Interviewer: A tryptophan sits on a strand of our target, an anti-restriction nuclease, where two loops of a nanobody meet it.

The target sequence is: MSGIENNICYQPLTWIGEGHYAQRVIVCAANKYILNNGEELIIPCVRHANPVLSTQLNVLKEAGVLDKVHCLPNNQGFIDQYYNWWSREDAYIIAKHADQIDYERNGHDRDLFSEGLY

The starting nanobody is: QVQLVESGGGLVQAGGSLRLSCAASGSISSSDSMGWYRQAPGKQRELVATIHGPSNTEYADSVKGRFTISRDNAKNTVYLQMNSLKPEDTAVYYCRHGELRVFRSTSYWGQGTQVTVSS

Predicted structure:
């Protein structure tokens, strides 16, 4: 039991009460952007290479909210079923624990790729 | 309802080192972003370093190779190791905590700690 609360593969369900946890499941790709004011914007996407999203982010650039509309590899991650964002490396750990990875399609032994999920 | 307390700032000669600490009240989720920003007089606050989850880090170009961010989730603390300090690093350094979720972007900031690098 003590190991479960320190394991990123489990979400504490604090709104139910102490001692309640759920297995995290990786849901989809999501890009992270750092805004000009220092805050972070998480945008879910089908794939990290997403020309539709880039077009929409240009609107934010024109409004002065962010300067860079391209998502650097370190910020190409995933969201879980509770909408939390995870890097490729951390999402790999979670998805592996949840038995979600097609290892042949993923093609990498430490980083999760969306092809490994869908 | 996260309160952040920075420590470790001070006066140091150029080429020296400082280690900043930021202790958070309450539990910090491993999914949260923690980071350091700085603001020199008359300038905008700028990113120095962030850490997200256990392993995802990002640094401003001006500090790469000199500064290292780390976190200790058991102590709810994030650290900034600053080496090879330059006068241009003089600023108030702020700790930031952010919940990285799609449906909200909530930030908490510390009160700041002064770092002064003399030549």
């Amino acid at each position: 039991m003590s190991g479960i609360e320190n394991n990123i593969c489990y979400q504490p369900l604090t709104w139910i009460g102490e001692g309640h946890y759920a297995q995290r499941v990786i849901v989809c790709a999501a890009n992270k952007y750092i805004l000009n004011n220092g805050e972070e914007l998480i945008i879910p996407c089908v794939r990290h290479a997403n020309p539709v999203l880039s077009t929409q982010l240009n609107v934010l650039k024109e409004a002065g909210v962010l300067d860079k509309v391209h998502c650097l590899p370190n910020n190409q991650g995933f969201i879980d079923q509770y909408y939390n964002w995870w890097s490729r490396e951390d999402a790999y750990i979670i998805a592996k624990h949840a038995d979600q990875i097609d290892y042949e399609r993923n093609g990498h032994d430490r980083d999760l790729f969306s092809e490994g999920l869908y | 309802q996260v309160q952040l307390v920075e420590s470790g700032g001070g006066l140091v000669q150029a080429g020296g080192s400082l280690r900043l600490s930021c202790a958070a009240s309450g539990s910090i989720s491993s999914s949260d972003s923690m980071g350091w920003y700085r603001q020199a007089p008359g300038k905008q606050r700028e990113l120095v370093a962030t850490i997200h989850g256990p392993s995802n880090t990002e640094y401003a170009d001006s500090v790469k190779g000199r500064f290292t961010i780390s976190r200790d989730n058991a102590k709810n603390t994030v650290y900034l190791q600053m080496n090879s300090l330059k006068p241009e690093d003089t600023a108030v350094y702020y700790c930031r905590h952010g919940e990285l979720r799609v449906f909200r972007s909530t930030s908490y900031w510390g009160q700041g700690t002064q770092v002064t690098v003399s030549s």

How do they fit together?

Designer: That is target Trp85, numbering sequentially along each chain rather than by an antibody scheme. The binder's CDR2 and CDR3 both hydrogen-bond to its backbone, while CDR1 rests on its neighbors. Every structure and every effect of a change here is a computed prediction, not a measurement. Each candidate is compared with the parent sequence, meaning the best design so far.

Interviewer: Take R96Q+L100N in CDR3. Arg96 bonds to target Gly38 and Glu40, and Leu100 lies against target Lys32, Glu40 and Trp85. Where does this land relative to the parent sequence?

Designer: Far below it in the prediction, with no reliable pose. Losing a salt bridge or a hydrophobic side chain could each be responsible.

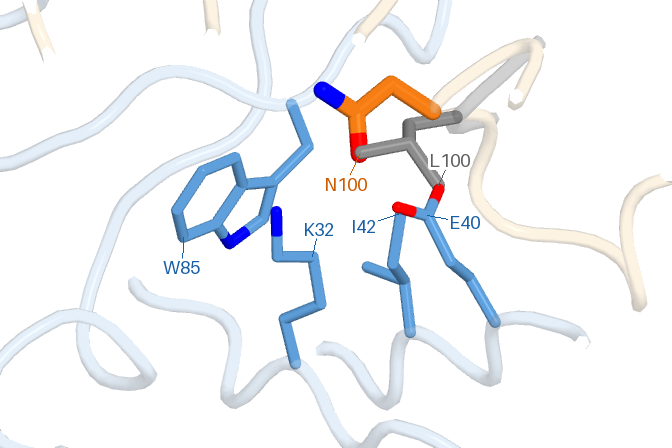
L100N beside target Lys32, Glu40 and Trp85, with the old side chain gray, the new one orange and target residues blue. Throughout, dashed lines are the polar contacts of just the one model drawn; only those that persist from model to model count as bonds in the text.

Interviewer: Ser33 in CDR1 hydrogen-bonds to target Glu40, and Arg101 in CDR3 touches target Tyr83 and Asn84. True or false: S33G+R101Y would cost some binding.

Designer: True, a large loss is predicted. The binder's placement becomes uncertain, and I can't separate the two changes.

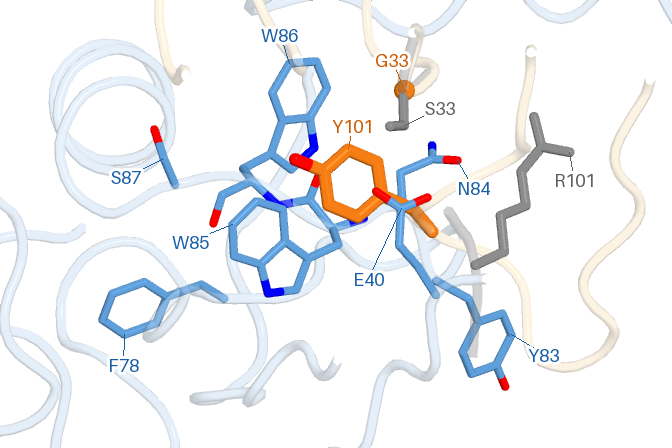
S33G+R101Y laid onto the earlier pose, near target Glu40, Tyr83 and Asn84.

Interviewer: R96D+V102F reverses Arg96's charge and enlarges Val102, which nestles among target Ile42, Pro44, Ile79 and Tyr83. Would that make the binder better?

Designer: Probably not; it looks far worse, with no dependable pose. Aspartate may repel target Glu40, and phenylalanine may overfill the valine's pocket.

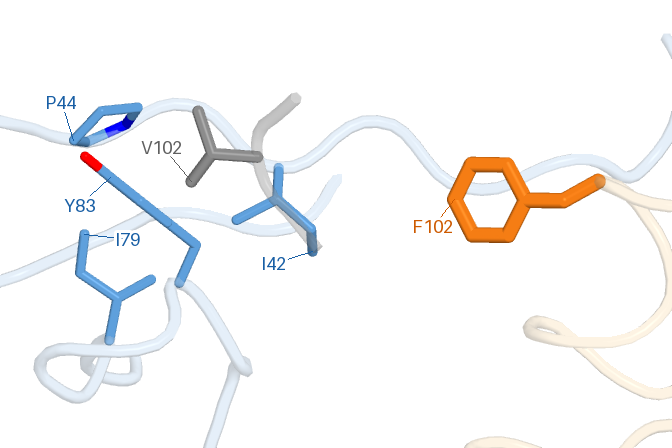
V102F laid onto the earlier pose, among target Ile42, Pro44, Ile79 and Tyr83.

Interviewer: Ser105 in CDR3 only grazes target Glu39 and Glu40. Will S105F let the binder engage more strongly?

Designer: No, about as strongly in the model, so the parent sequence stays. The ring finds no lasting partner, and contacts gained and lost elsewhere may cancel.

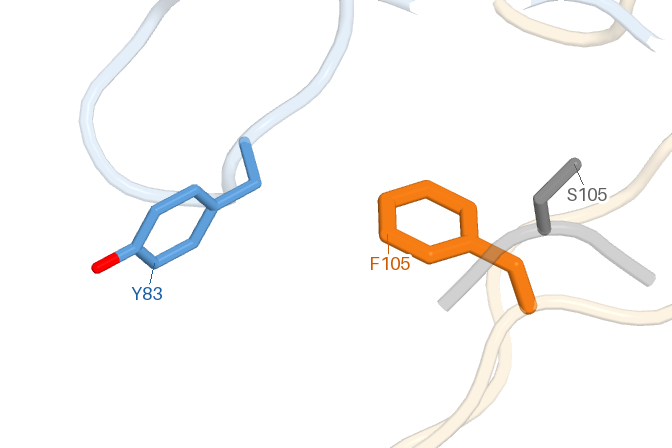
S105F near target Tyr83, with the old binder laid onto the new pose.

Interviewer: Pro54 in CDR2 rests on target Ile8 and Asp90. Would P54Y be preferred over the parent sequence?

Designer: No, the parent sequence is predicted to bind far better. The candidate has no trustworthy pose, so contacts can't explain why.

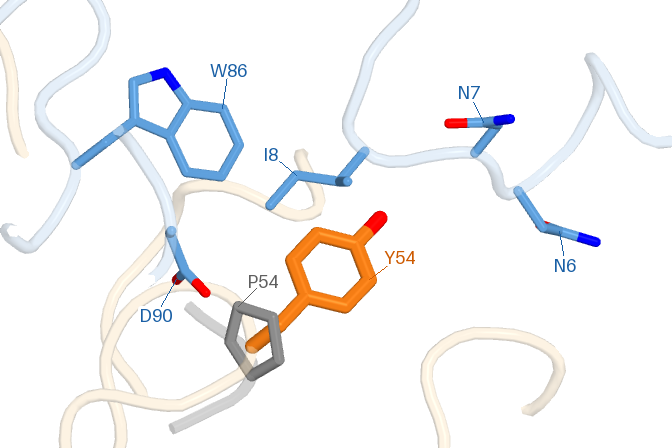
P54Y near target Ile8, Trp86 and Asp90.

Interviewer: Ser31 in CDR1 sits against target Asn84 and Trp86, while Ser107 in CDR3 brushes target Glu39. Where does S31E+S107T land?

Designer: Below the parent sequence in the prediction, and its docking is uncertain. Glutamate may be too long for the serine's place, though the threonine could also matter.

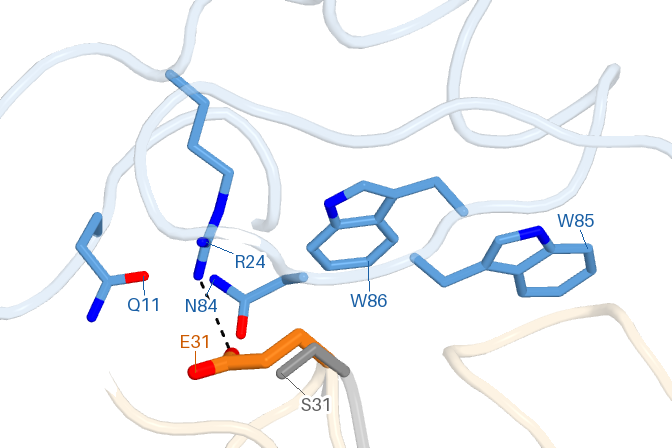
S31E near target Arg24, Asn84 and Trp86.

Interviewer: L100F+S107P replaces the leucine on target Trp85 and that same serine near target Glu39. True or false: binding would suffer.

Designer: True, predicted binding falls sharply, with no settled pose. The ring may crowd the leucine's space, or proline may distort CDR3.

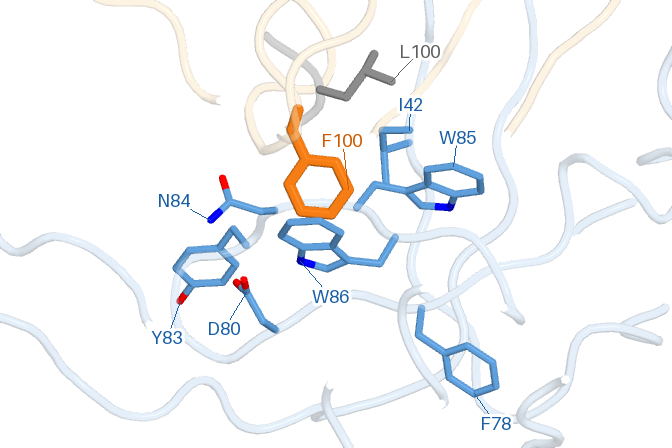
L100F laid onto the earlier pose, near target Ile42, Tyr83 and Trp85.

Interviewer: Phe103 in CDR3 leans on target Tyr83. Would F103E make the binder better?

Designer: Probably not; it looks much worse. Without a reliable pose, I can only suspect that a negative charge is unwelcome near target Glu39 and Glu40.

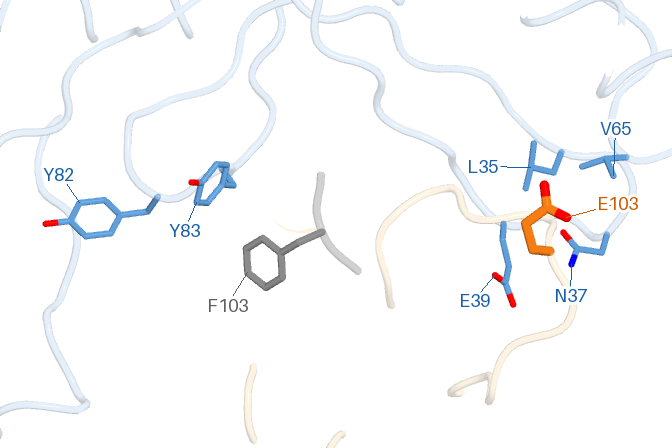
F103E laid onto the earlier pose, near target Leu35, Glu39 and Tyr83.

Interviewer: F103G takes that ring off target Tyr83 and leaves no side chain. Will the binder engage more strongly?

Designer: Yes, more strongly by prediction, and this becomes the parent sequence. Gly103 makes a backbone-to-backbone hydrogen bond with target Ile42. Binder Val102 loses contact with that residue, but binder Arg104 now reaches target Leu35. Glycine probably lets the loop lie close along the target strand.

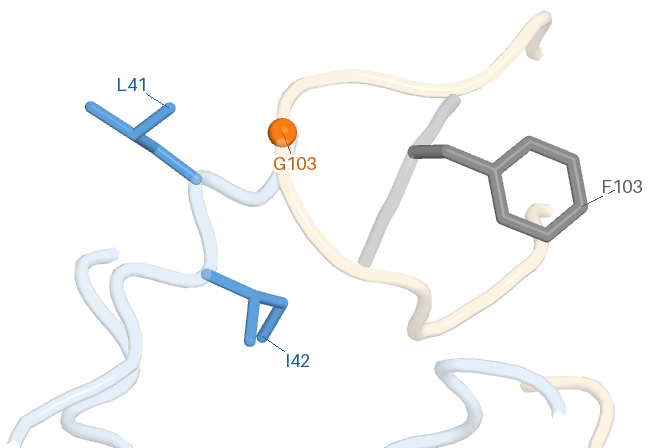
F103G beside target Leu41 and Ile42, with the old binder laid onto the new pose.

Interviewer: P54I+R101K replaces the proline on target Ile8 and Asp90, and the arginine now touching target Tyr82, Tyr83 and Asn84. Would this candidate be preferred?

Designer: Yes, it is predicted to bind better, and both changes carry forward. Lys101 keeps the arginine's contacts. Ile54 still meets target Ile8, and its backbone hydrogen-bonds to target Asp90. Proline lacks a backbone NH, which could explain the gain, but neither change is tested alone.

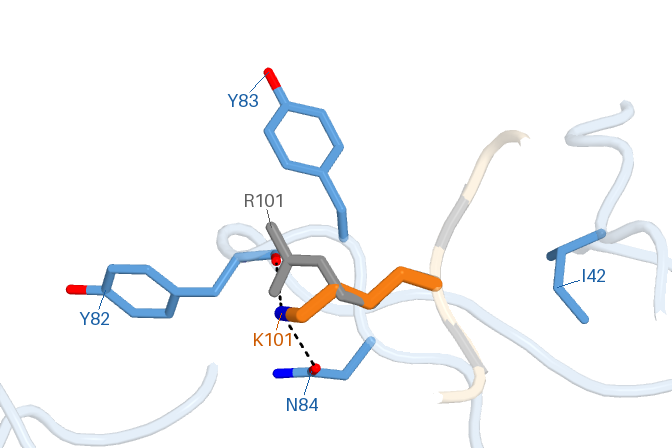
R101K beside target Tyr82, Tyr83 and Asn84.

Interviewer: In CDR2, Thr57's backbone bonds to target Asn74, and in CDR3, Leu100 still covers target Lys32, Glu40 and Trp85. Where does T57Q+L100H land?

Designer: Far below the parent sequence, as computed. Gln57 has no stable contact, and binder Lys101 slips off target Tyr83. His100 gains a hydrogen bond to target Glu40, but that may not repay burying a polar ring where leucine sat.

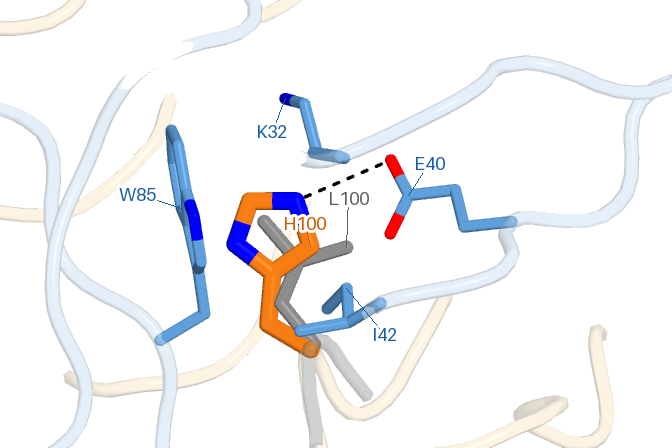
L100H among target Lys32, Glu40, Ile42 and Trp85.

Interviewer: Binder Ser105 now hydrogen-bonds to target Glu40. True or false: S105A would cost some binding.

Designer: False; predicted binding is retained, and the parent sequence stays. Ala105 lies against target Glu40 and pairs with it backbone to backbone, so the hydroxyl seems dispensable.

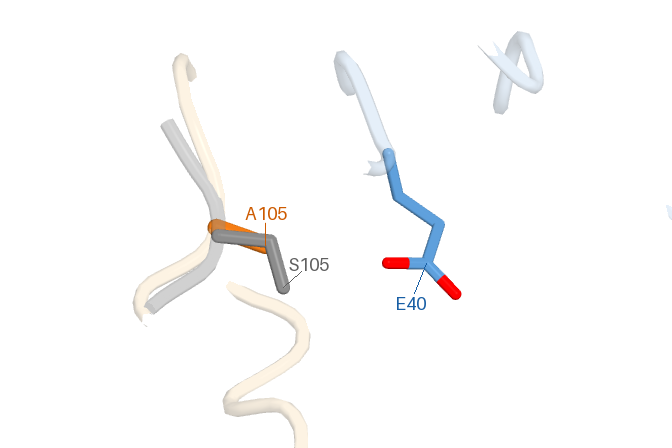
S105A beside target Glu40.

Interviewer: In CDR1, Ser30 skims target Ile8 and Trp86, and Ser33 now hardly reaches target Glu40. Would S30I+S33K make the binder better?

Designer: Probably, yes, and both join the parent sequence. Ile30 settles against target Ile8. Lys33 forms a salt bridge with target Glu40, while binder Arg96 loses its own. The added hydrophobic contact and new charge pairing may together outweigh putting a lysine near the positive target Lys32.

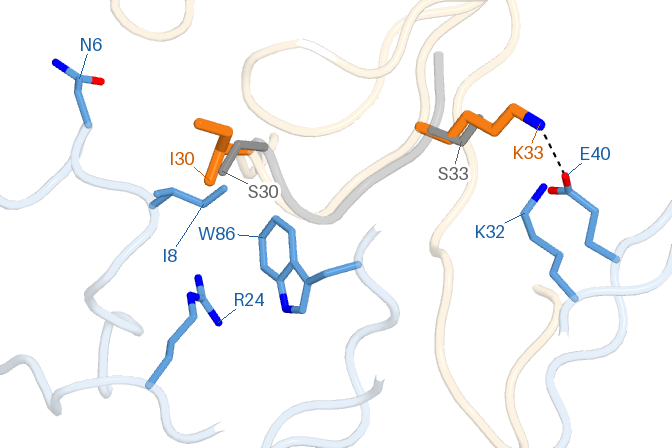
S30I+S33K near target Asn6, Ile8, Lys32 and Glu40.

Interviewer: Binder Ile54 touches target Ile8 and bonds to target Asp90. Will I54Y give stronger engagement?

Designer: No, the modelled strength is about the same, so isoleucine stays. Tyr54 adds contacts with target Asn7 and Ile93, and binder framework Asn73 reaches target Glu5 and Asn6. Binder Ser55 loses a hydrogen bond to target Asp90, perhaps offsetting them. Tyrosine here fares very badly in the starting design, so its effect seems to depend on the surrounding sequence.

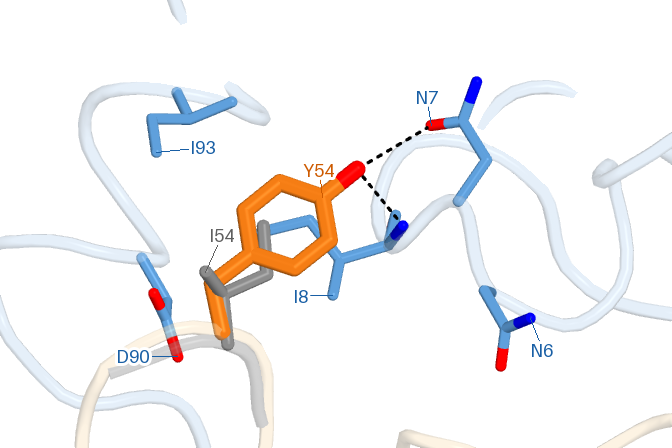
I54Y near target Asn7, Ile8, Asp90 and Ile93.

Interviewer: In CDR2, Gly53 lightly touches target Trp86 and Asp90, and Asn56 rests on target Ser87. Would G53Y+N56Y be preferred?

Designer: No, the parent sequence is expected to bind better. Tyr53 meets target Ile8, Trp86 and Asp90, and Tyr56 hydrogen-bonds to target Lys32, Asn74 and Asn75. But binder Ile54 leaves target Ile8, and both it and binder Ser55 lose bonds to target Asp90. The rings seem to displace contacts worth more than their own.

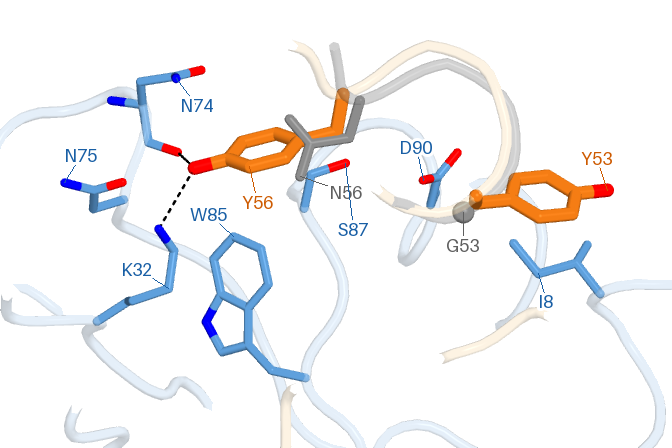
G53Y+N56Y near target Ile8, Lys32, Asn74, Trp85 and Asp90.

Interviewer: His52 in CDR2 bonds to the backbone of target Trp85 and touches target Trp86. Binder Ser105 is back to grazing target Glu39 and Glu40. Where does H52N+S105R land?

Designer: Below the parent sequence in the prediction. Arg105 bonds to target Glu40's backbone, but Asn52 scarcely reaches target Trp85, and binder Lys101 loses its bonds to target Tyr82 and Asn84. Asparagine may be too short, or arginine may shift CDR3.

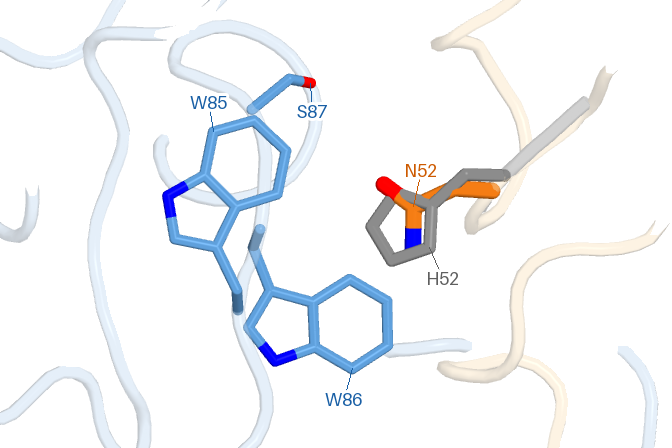
H52N beside target Trp85, Trp86 and Ser87.

Interviewer: H52Q+S107F replaces that histidine on target Trp85 and the serine just reaching target Glu39. True or false: it would cost some binding.

Designer: False; it gains predicted binding and becomes the parent sequence. Gln52 keeps the bond to target Trp85's backbone, probably because it reaches farther than asparagine, and Phe107 lies against target Glu40. Elsewhere, binder Ser31 gains a hydrogen bond to target Asn84, and binder Ile54 meets target Ile93. Either change could be responsible.

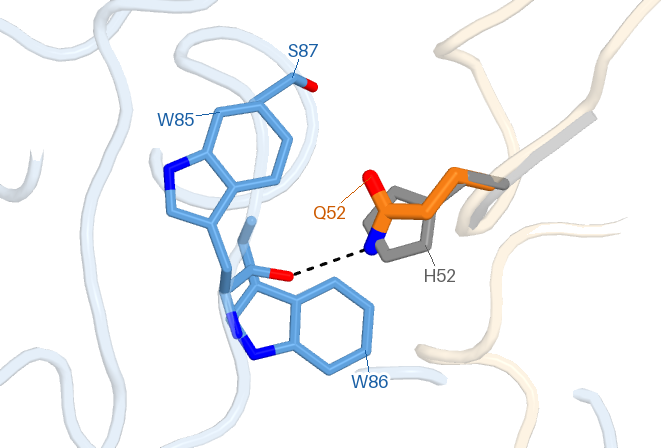
H52Q beside target Trp85, Trp86 and Ser87.

Interviewer: So binder Ser31 now bonds to target Asn84, while Thr106 in CDR3 bonds to target Glu39. Would S31I+T106N make the binder better?

Designer: Probably not; it looks far worse. Ile31 touches target Ile8 and Trp86 but has no hydroxyl to offer, and Asn106 finds no consistent partner. Both lost hydrogen bonds may contribute.

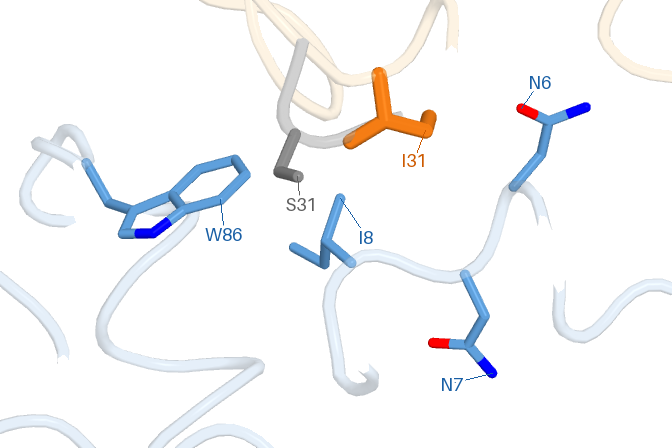
S31I near target Ile8 and Trp86, with the old binder laid onto the new pose.

Interviewer: I30S+S31I swaps the isoleucine on target Asn6 and Ile8 with the serine on target Asn84 and Trp86. Will that engage the target more strongly?

Designer: No, far less strongly by prediction. Ser30 makes only glancing contact, and Ile31 touches the serine's partners without its hydrogen bond. CDR3 also loses contacts with target Leu35 and Glu39. The composition is identical, so placement evidently matters.

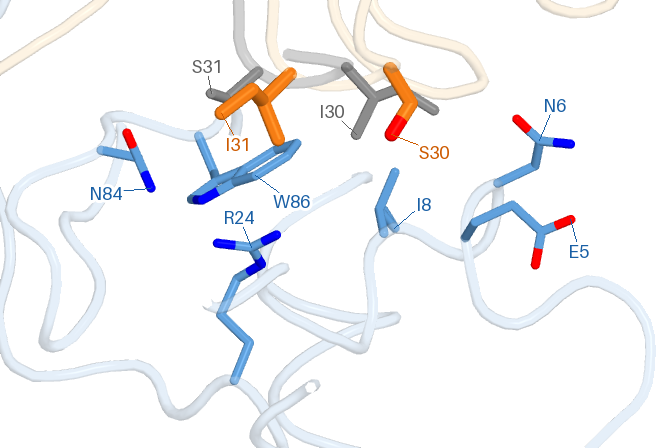
I30S+S31I near target Asn6, Ile8, Asn84 and Trp86.

Interviewer: Which design comes out best overall?

Designer: The one carrying S30I+S33K+H52Q+P54I+R101K+F103G+S107F. It is predicted to bind far better than the start, with a confidently modelled interface.

Its sequence is: QVQLVESGGGLVQAGGSLRLSCAASGSISISDKMGWYRQAPGKQRELVATIQGISNTEYADSVKGRFTISRDNAKNTVYLQMNSLKPEDTAVYYCRHGELKVGRSTFYWGQGTQVTVSS

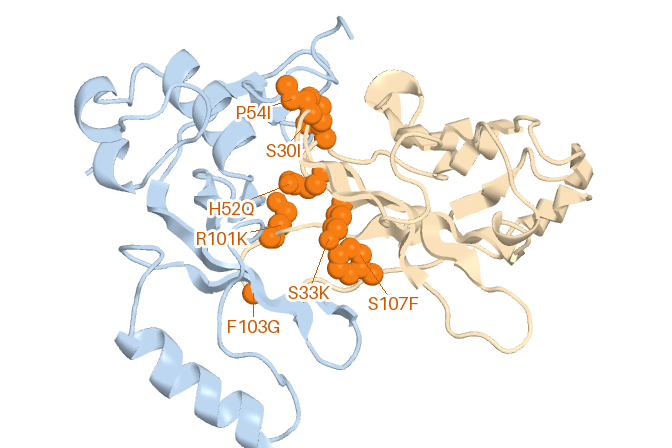
The whole final complex, with the target pale blue, the binder pale orange and side chains that differ from the start as orange spheres.

Interviewer: What does this target want from a binder?

Designer: The predictions favor a CDR3 that pairs backbone to backbone with the target's strands: binder Leu100 with Trp85, Val102 with Tyr83, Gly103 with Ile42 and Ser105 with Glu40. That goes with aliphatic side chains at 100 and 102 and glycine at 103, while 105 is more forgiving. A long basic residue at 101 suits target Tyr82 and Asn84. Binder Lys33 and Phe107 meet target Glu40, and binder Arg104 and Thr106 meet target Glu39.

In the other loops, they favor isoleucines at binder 30 and 54 around target Ile8, serine at 31 for target Asn84, serine at 55 for target Asp90, and a hydrogen-bonding residue at 52 long enough to reach target Trp85's backbone.

They disfavor glutamate at binder 103. On the weaker evidence of paired changes, they also disfavor replacing binder Ser31, Arg96 or Leu100, and putting large rings at 53, 56, 101 or 102. Extra contacts appear to help little when they displace the hydrogen bonds already there.